# Designing an antibody Fv against a HicA family toxin

The target is a type II toxin-antitoxin system HicA family toxin: MGFLPRISGKEAVKIFQKFGYILDHQTGSHMILYHEERPTLSIPNHKELAPGLLRGLIRKSGISVDKFLNARTS

The starting heavy and light chains, each numbered sequentially: VH: QVQLVQSGAEVKKPGASVKVSCKASGYTFTKYPISWVRQAPGQGLEWMGVILFRRPNLYAQKLQGRVTMTTDTSTSTAYMELRSLRSDDTAVYYCARVDGSRMDVWGQGTTVTVSS VL: DIQMTQSPSSLSASVGDRVTITCRASEDVLESVSWYQQKPGKAPKLLIYAADDLQTGVPSRFSGSGSGTDFTLTISSLQPEDFATYYCQQSPLRSTFGQGTKLEIK

The two are predicted to dock like this:
Amino acid sequence: MGFLPRISGKEAVKIFQKFGYILDHQTGSHMILYHEERPTLSIPNHKELAPGLLRGLIRKSGISVDKFLNARTS
Amino acid sequence: QVQLVQSGAEVKKPGASVKVSCKASGYTFTKYPISWVRQAPGQGLEWMGVILFRRPNLYAQKLQGRVTMTTDTSTSTAYMELRSLRSDDTAVYYCARVDGSRMDVWGQGTTVTVSS
Amino acid sequence: DIQMTQSPSSLSASVGDRVTITCRASEDVLESVSWYQQKPGKAPKLLIYAADDLQTGVPSRFSGSGSGTDFTLTISSLQPEDFATYYCQQSPLRSTFGQGTKLEIK
């Protein structure tokens, strides 16, 4: 288990897009991401995501925390 | 290598239909949406729609009711059919693979000419 | 529908010049913008995705920036082979292209 940085909802969307997630639309304060094989994600457009929320999104996606964090810096 | 190969040029009369094929190779066909984009002579790119494998296809509002996009997964082939053709449907038609935020692989284009 | 407005519509520049092309979205599209190059008679070629990520095999003189509604493609030192038309695009699902920018090399 790695430590999660404090990132915004928009930053999280950008990282998930590197794993094939596609921004479908925005609904109120949430960004909806579509993937042909992974579950749809709903990410709040907050300036900083709570660490538990980000960890839950990563878990739901099926992407490992290490792969997610490595994609952030590329 | 990832590749999209489209069917050959078509010449049609107004009121007819055209069906363009796009055969994918080098990747798992159902893992990536396929988008269709057209370009009239001297004009910019116009999005037509996208084939999704887990949801209904999305079509450009302008073309709703005239366009149908389908697939044959056994041959890894996508199809775009445009009906009730008009002269302003004359264009090059492209298919493109969608990967995340990008259309990373494009077909070579199919010229469709609609003339009386 | 989200509209993408590209500027300028055309420009002429010399080899070695720094070129900037802009794209404005009618609403917040986050960083879901890509840039394509198209040469006459050819399919578009992806240059930049997710606003600022360089596609594999694209020369490093190409760069992108922006977030929200305002996006920029920059060519840091124009080369003769960069003669082309450039398009921005928001979202590949419910997609909209800018009208294009024709770049002529003098």

All structures and outcomes here are computed predictions, with no measured affinities behind them.

## Round 1: heavy L52V, heavy R55Q, light S32G

Q: Heavy Leu52 and Arg55 lie against target Tyr34, and Arg55 forms a salt bridge with target Asp24. Light Ser32 hydrogen-bonds to target Gln17. How do valine, glutamine and glycine compare?

A: The variant ranks lower than the starting design, which remains the reference. Both heavy positions still meet Tyr34, but the salt bridge and hydrogen bond disappear. Either loss could contribute.

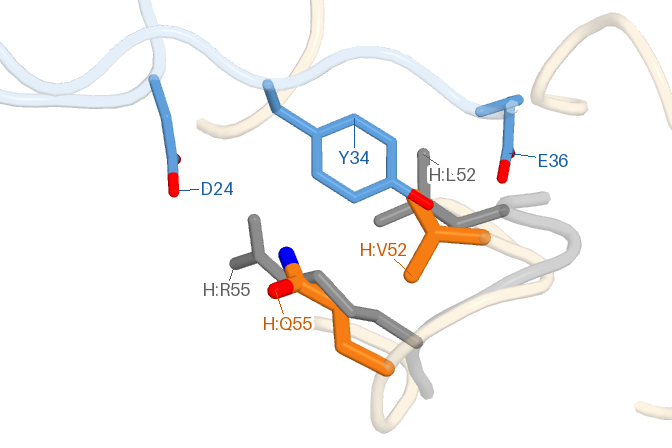
Heavy R55Q and L52V near target Asp24, Tyr34 and Glu36, with old side chains gray, new ones orange and target residues blue. The close-ups each come from a single predicted structure, whose polar contacts are dashed; a bond that most other predictions lack is treated as absent in the text.

## Round 2: heavy P33N, heavy F53K, light A50H

Q: Heavy Pro33 touches target Ile22 and Glu36, heavy Phe53 holds Glu36 through packing and a backbone hydrogen bond, and light Ala50 touches target Lys14. What do more polar residues bring?

A: They rank lower together. Asn33 hydrogen-bonds to Glu36, Lys53 keeps the old contacts, and His50 meets target Gln17 instead. Both heavy Asn33 and Val98 miss Ile22, so weaker hydrophobic packing may be responsible.

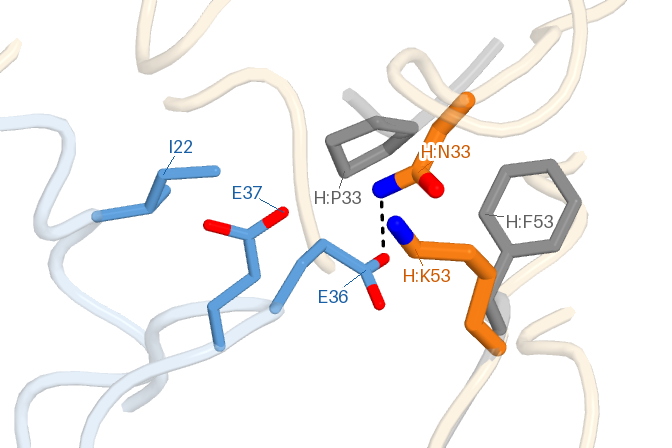
Heavy F53K and P33N with target Ile22, Glu36 and Glu37.

## Round 3: heavy D99L

Q: Heavy Asp99, in CDR-H3, only grazes target Gly20. Does a hydrophobic side chain matter here?

A: The rank is about level, and the reference stays. Leu99 finds no lasting contact, suggesting that this position contributes little.

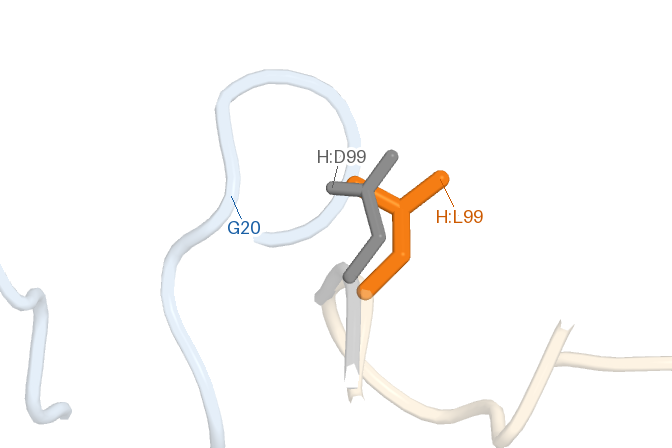
Heavy D99L beside target Gly20.

## Round 4: heavy V98I, light L30R, light L93A

Q: Heavy Val98 touches target Ile22. Light Leu30 contacts target Lys10, Leu23, Gln26 and Met31, while light Leu93 spans target Ile22, Asp24 and Tyr34. What follows from changing all three?

A: This design ranks far lower, and its placement on the target is uncertain. Arginine near Lys10 or the shortening of Leu93 could hurt, but no contacts are available to test either idea.

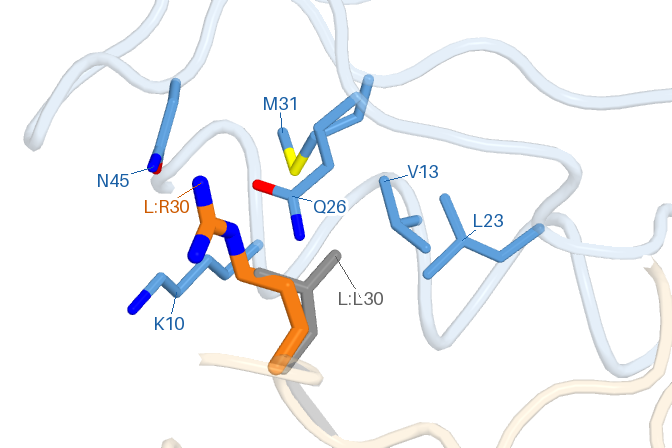
Light L30R, laid onto the earlier design's pose, with target Lys10, Leu23, Gln26 and Met31.

## Round 5: heavy D99E

Q: Heavy Asp99 skims target Gly20. What if its charge reaches farther?

A: The ranking hardly moves, so the mutation is dropped. Like leucine, glutamate has no stable partner here.

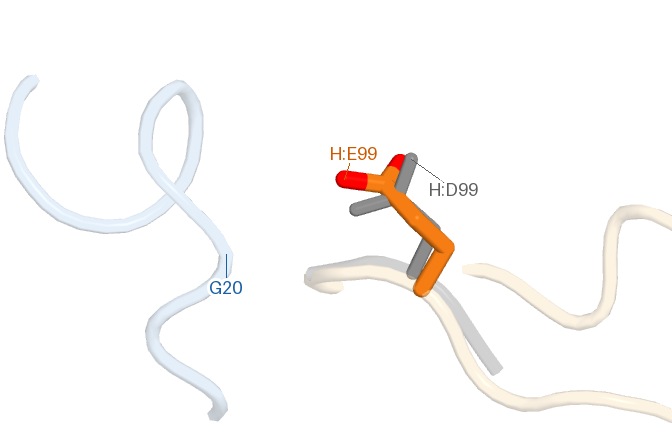
Heavy D99E beside target Gly20.

## Round 6: light E31F

Q: Light Glu31, in CDR-L1, rests against Lys14 on the target's helix and forms a salt bridge with it. How does an aromatic ring compare?

A: It ranks higher, and this design becomes the reference. Phe31 lies against target Lys10 and Lys14, while light Asp53 picks up a salt bridge to Lys14. Lysine's long hydrocarbon stem can accommodate a ring while its tip pairs with an acid. That probably outweighs the loss of light Arg94's bridge to target Asp24.

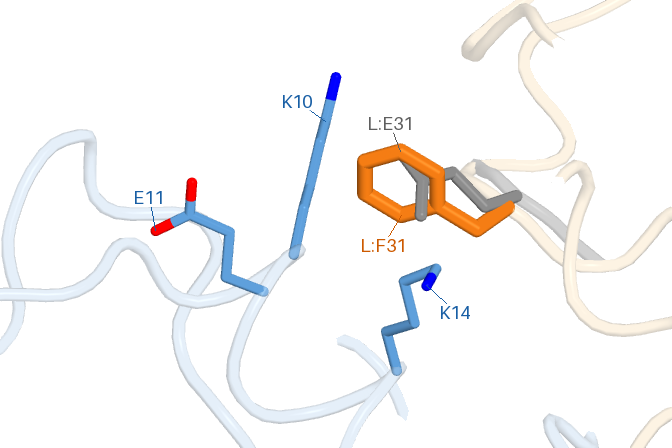
Light E31F with target Lys10, Glu11 and Lys14.

## Round 7: heavy L52F, heavy G100Y, light L93G

Q: Heavy Leu52 now only brushes target Tyr34 and Glu36, and heavy Gly100 skirts target Gln17 and Gly20 through Ile22. Light Leu93 covers target Ile22, Asp24 and Tyr34. What comes of adding two rings and removing a leucine?

A: The result ranks far lower. Phe52 meets Tyr34, Tyr100 reaches target Lys18, Phe19 and Gly20, and Gly93 makes a backbone hydrogen bond with Asp24. However, light positions 92 and 93 and heavy Val98 all lose Ile22, which the new contacts apparently cannot offset.

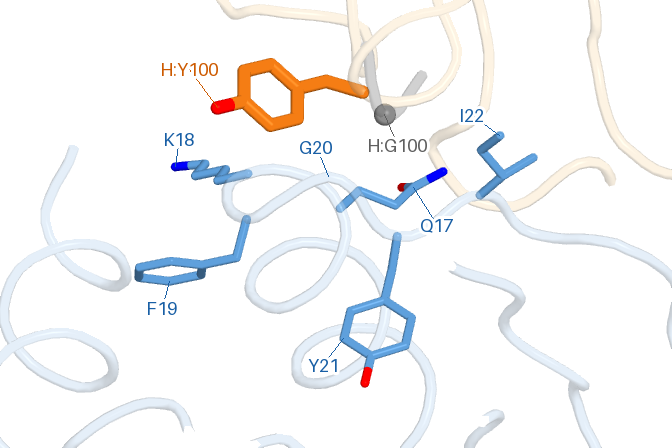
Heavy G100Y along target Gln17 through Ile22.

## Round 8: heavy P33G

Q: Heavy Pro33, in CDR-H1, sits against target Ile22 and Glu36. What does glycine do there?

A: Glycine ranks lower. It scarcely reaches Glu36, and both it and heavy Val98 miss Ile22, echoing round 2. Proline likely supplies nonpolar surface and a firmer loop.

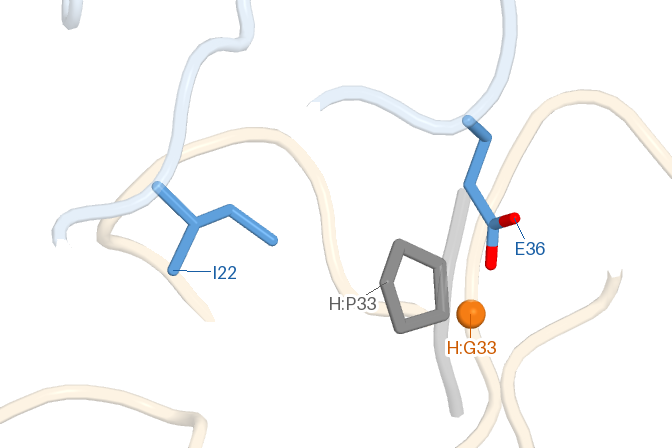
Heavy P33G with target Ile22 and Glu36.

## Round 9: heavy F53H

Q: Heavy Phe53, in CDR-H2, lies along target Glu36 and shares a backbone hydrogen bond with it. How does a smaller, polar ring fare?

A: The two rank about equally, and phenylalanine stays. His53 preserves both interactions, as expected if the backbone matters more than the ring.

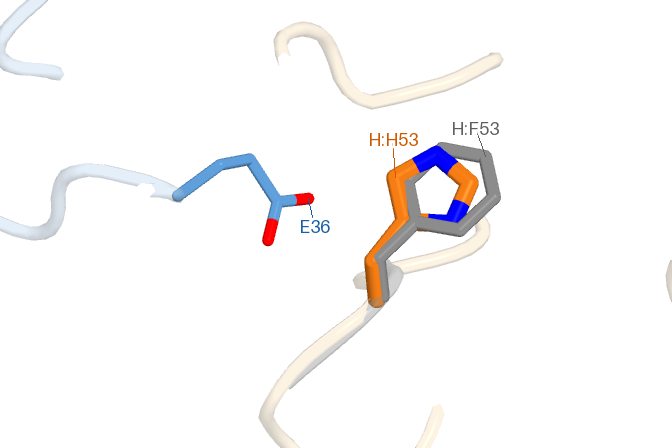
Heavy F53H beside target Glu36.

## Round 10: light D28M

Q: Light Asp28 has a salt bridge to target Lys10 and a backbone hydrogen bond with target Gln26. What changes with methionine?

A: The design ranks lower. Met28 makes no persistent contact, and heavy Val98 loses target Ile22. An uncharged side chain cannot pair with Lys10, which may explain part of the drop.

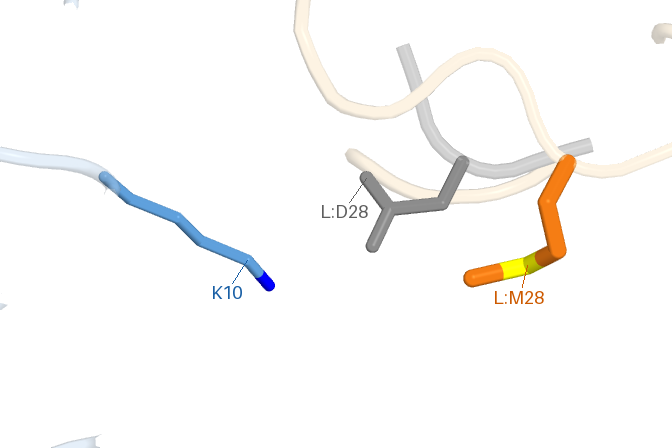
Light D28M near target Lys10.

## Round 11: heavy S101A, light S91G, light P92I

Q: Heavy Ser101 lightly touches target Gln17 and Tyr21. In CDR-L3, light Ser91 grazes target Leu23 and light Pro92 meets target Ile22. Where do alanine, glycine and isoleucine leave the design?

A: It ranks higher, and all three mutations enter the reference. Ala101 rests against Gln17, Ile92 keeps Ile22, and Gly91 has no regular partner. Light Phe31 gains target Val13, and light Ala50 gains a backbone hydrogen bond with target Lys14.

A closer fit to the helix may explain the gain, though no single mutation can be credited. Light Asp28 loses its contacts, so these are evidently dispensable in this setting.

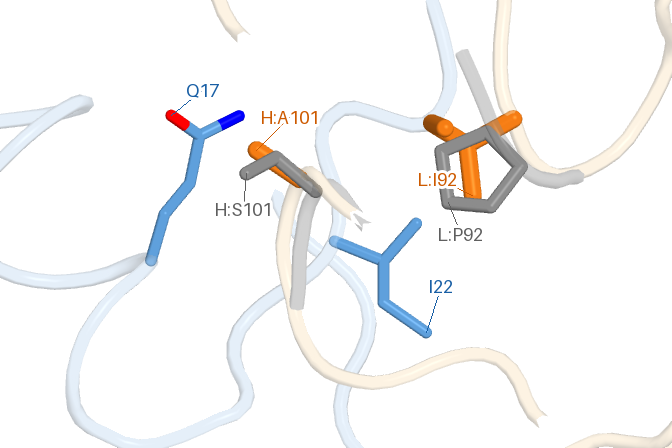
Heavy S101A and light P92I with target Gln17 and Ile22.

## Round 12: heavy R54N, heavy R55H, light D52K

Q: Heavy Arg54 lies against target Tyr34 and Glu36 and hydrogen-bonds along the stretch from Tyr34 to Arg38. Heavy Arg55 pairs with target Asp24, and light Asp52 with target Lys14. What is the effect of altering these charges?

A: The variant ranks lower. Asn54 bonds to Tyr34 and Glu36 but misses target His35 and Arg38, and His55 touches Tyr34 without the salt bridge. Lys52 puts a positive charge beside Lys14, which also loses light Asp53. Poorer charge matching is a likely cause.

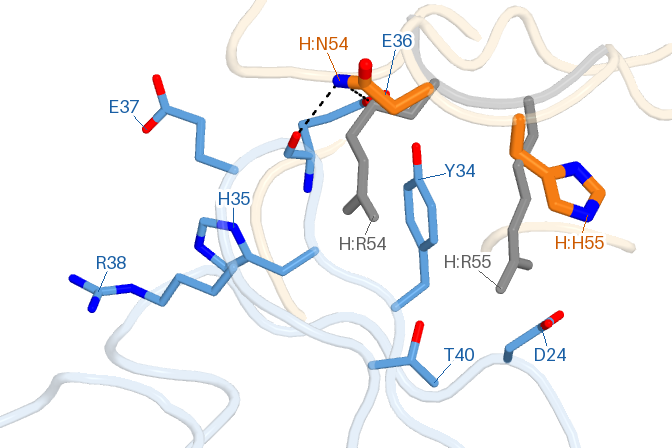
Heavy R54N and R55H with target Asp24, Tyr34, His35, Glu36 and Arg38.

## Round 13: heavy P33E, light F31P, light D52V

Q: Heavy Pro33 contacts target Ile22 and Glu36. Light Phe31 covers target Lys10, Val13 and Lys14, and light Asp52 pairs with Lys14. How does this set of replacements fare?

A: It ranks far lower, with no dependable model of the complex. Removing the ring and the acid that face the helix could contribute, as could placing glutamate near Glu36.

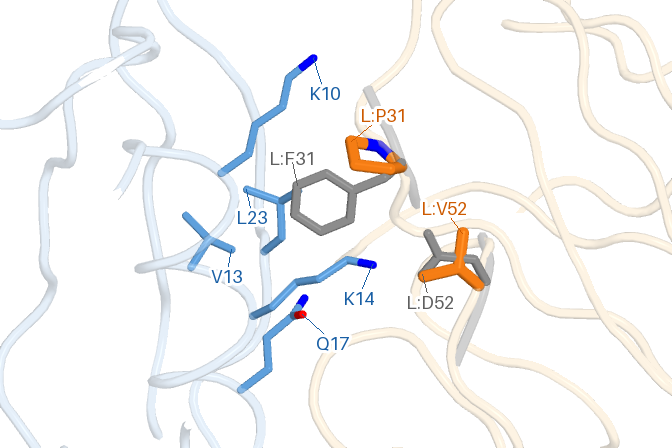
Light F31P and D52V, laid onto the earlier design's pose, with target Lys10, Val13 and Lys14.

## Round 14: heavy G100N, light L30Y, light A50K

Q: Heavy Gly100 skirts target Gln17 and Gly20 through Ile22. Light Leu30 touches target Gln26 and Met31, and light Ala50 has a backbone bond with target Lys14. What happens when each grows?

A: The design ranks far lower and cannot be placed reliably. Crowding, or a new lysine near the lysine-rich helix, might be the cause, but there are no contacts to confirm it.

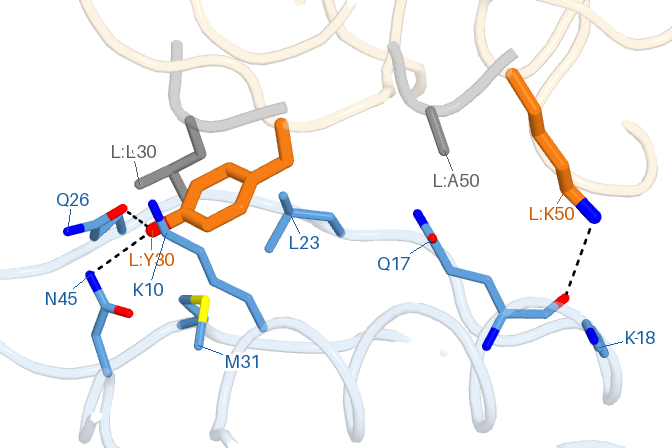
Light L30Y and A50K with target Lys10, Gln17, Lys18, Gln26 and Met31.

## Round 15: heavy F53R

Q: Heavy Phe53 holds target Glu36 by packing and a backbone bond. Does an opposite charge make a difference?

A: The rank is essentially unchanged, and so is the reference. Arg53 keeps the same contacts without forming a salt bridge, again pointing to a tolerant position.

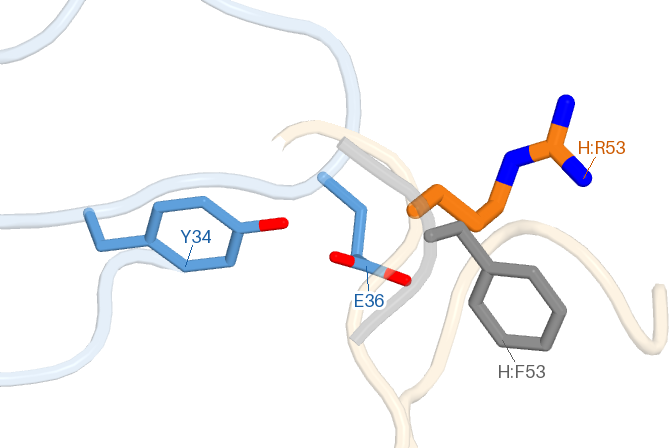
Heavy F53R with target Tyr34 and Glu36.

## Round 16: light L30E

Q: Light Leu30 nestles against target Gln26 and Met31, with target Lys10 nearby. How does an acid compare?

A: Glutamate ranks lower. It gains a salt bridge to Lys10 and a hydrogen bond to target Asn45, but gives up leucine's packing. Exposed polar bonds compete with water and probably repay less than the nonpolar contact did.

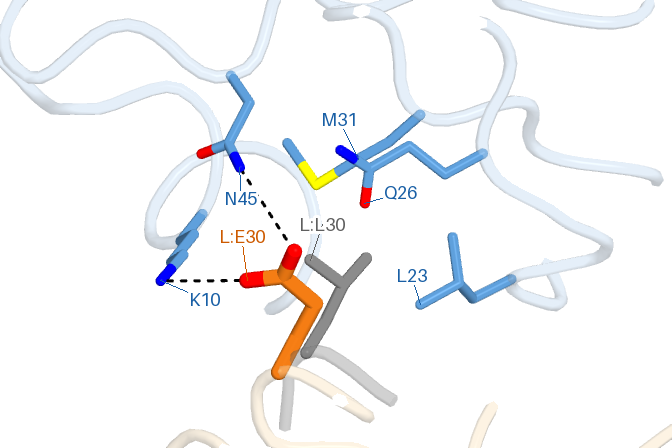
Light L30E with target Lys10, Gln26, Met31 and Asn45.

## Round 17: heavy F53T, light L30I, light S32D

Q: Heavy Phe53 contacts target Glu36, light Leu30 meets target Gln26 and Met31, and light Ser32 brushes target Leu23. What do threonine, isoleucine and aspartate do together?

A: They rank on a par with the reference, which is retained. Thr53 keeps the backbone bond and adds a hydrogen bond to Glu36, while Asp32 touches Leu23. Ile30 holds Gln26 and Met31 and reaches target Lys10 and Leu23, consistent with a preference for an aliphatic side chain.

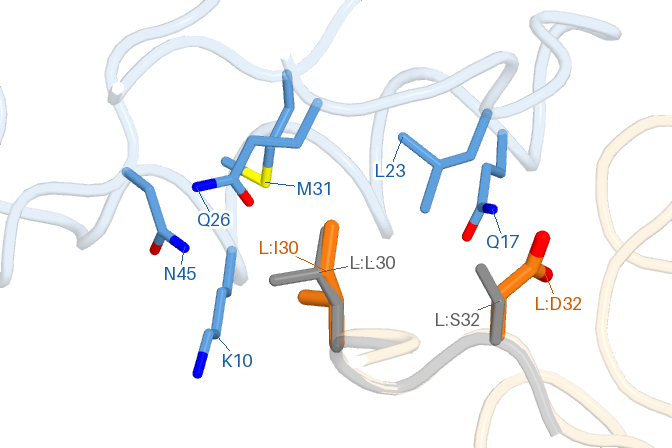
Light L30I and S32D with target Lys10, Gln17, Leu23, Gln26 and Met31.

## The final design

The best design is the reference from round 11, carrying light E31F, S91G and P92I and heavy S101A. It ranks far higher than the start, and its interface is predicted with confidence.

Its sequences are: VH: QVQLVQSGAEVKKPGASVKVSCKASGYTFTKYPISWVRQAPGQGLEWMGVILFRRPNLYAQKLQGRVTMTTDTSTSTAYMELRSLRSDDTAVYYCARVDGARMDVWGQGTTVTVSS VL: DIQMTQSPSSLSASVGDRVTITCRASEDVLFSVSWYQQKPGKAPKLLIYAADDLQTGVPSRFSGSGSGTDFTLTISSLQPEDFATYYCQQGILRSTFGQGTKLEIK

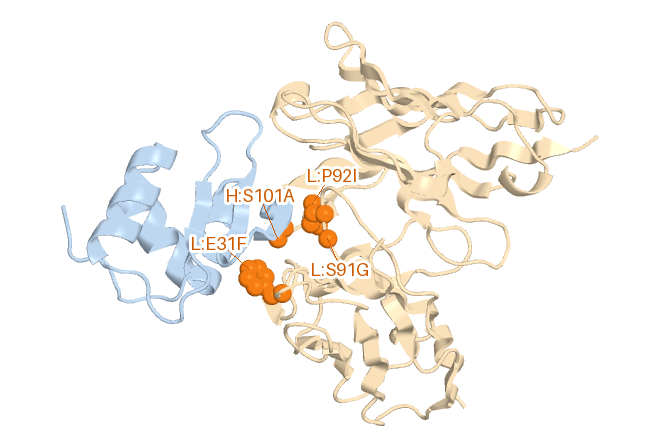
The whole final complex, with the target pale blue, the binder pale orange and side chains that differ from the start as orange spheres.

## What this target wants

The predictions favor nonpolar cover for target Ile22, supplied by heavy Pro33 and Val98 and light Ile92 and Leu93. Beside target Gln26 and Met31, light position 30 suits leucine, and apparently isoleucine.

On the target's helix, they favor an aromatic ring at light 31 across Lys10, Val13 and Lys14, with light Asp52 and Asp53 pairing with Lys14. Small residues at light 50 and heavy 100 and 101 also seem to fit, although these were changed only in combinations.

Across target Asp24 and Tyr34 through Arg38, the best model uses heavy Arg55 for a salt bridge and heavy Arg54 for hydrogen bonds to the backbone. Heavy 53 accepts varied side chains while keeping its backbone bond, and heavy 99 appears to matter little.

The predictions argue against uncovering Ile22, placing positive charge beside Lys14, or trading the packing at light 30 for polar bonds.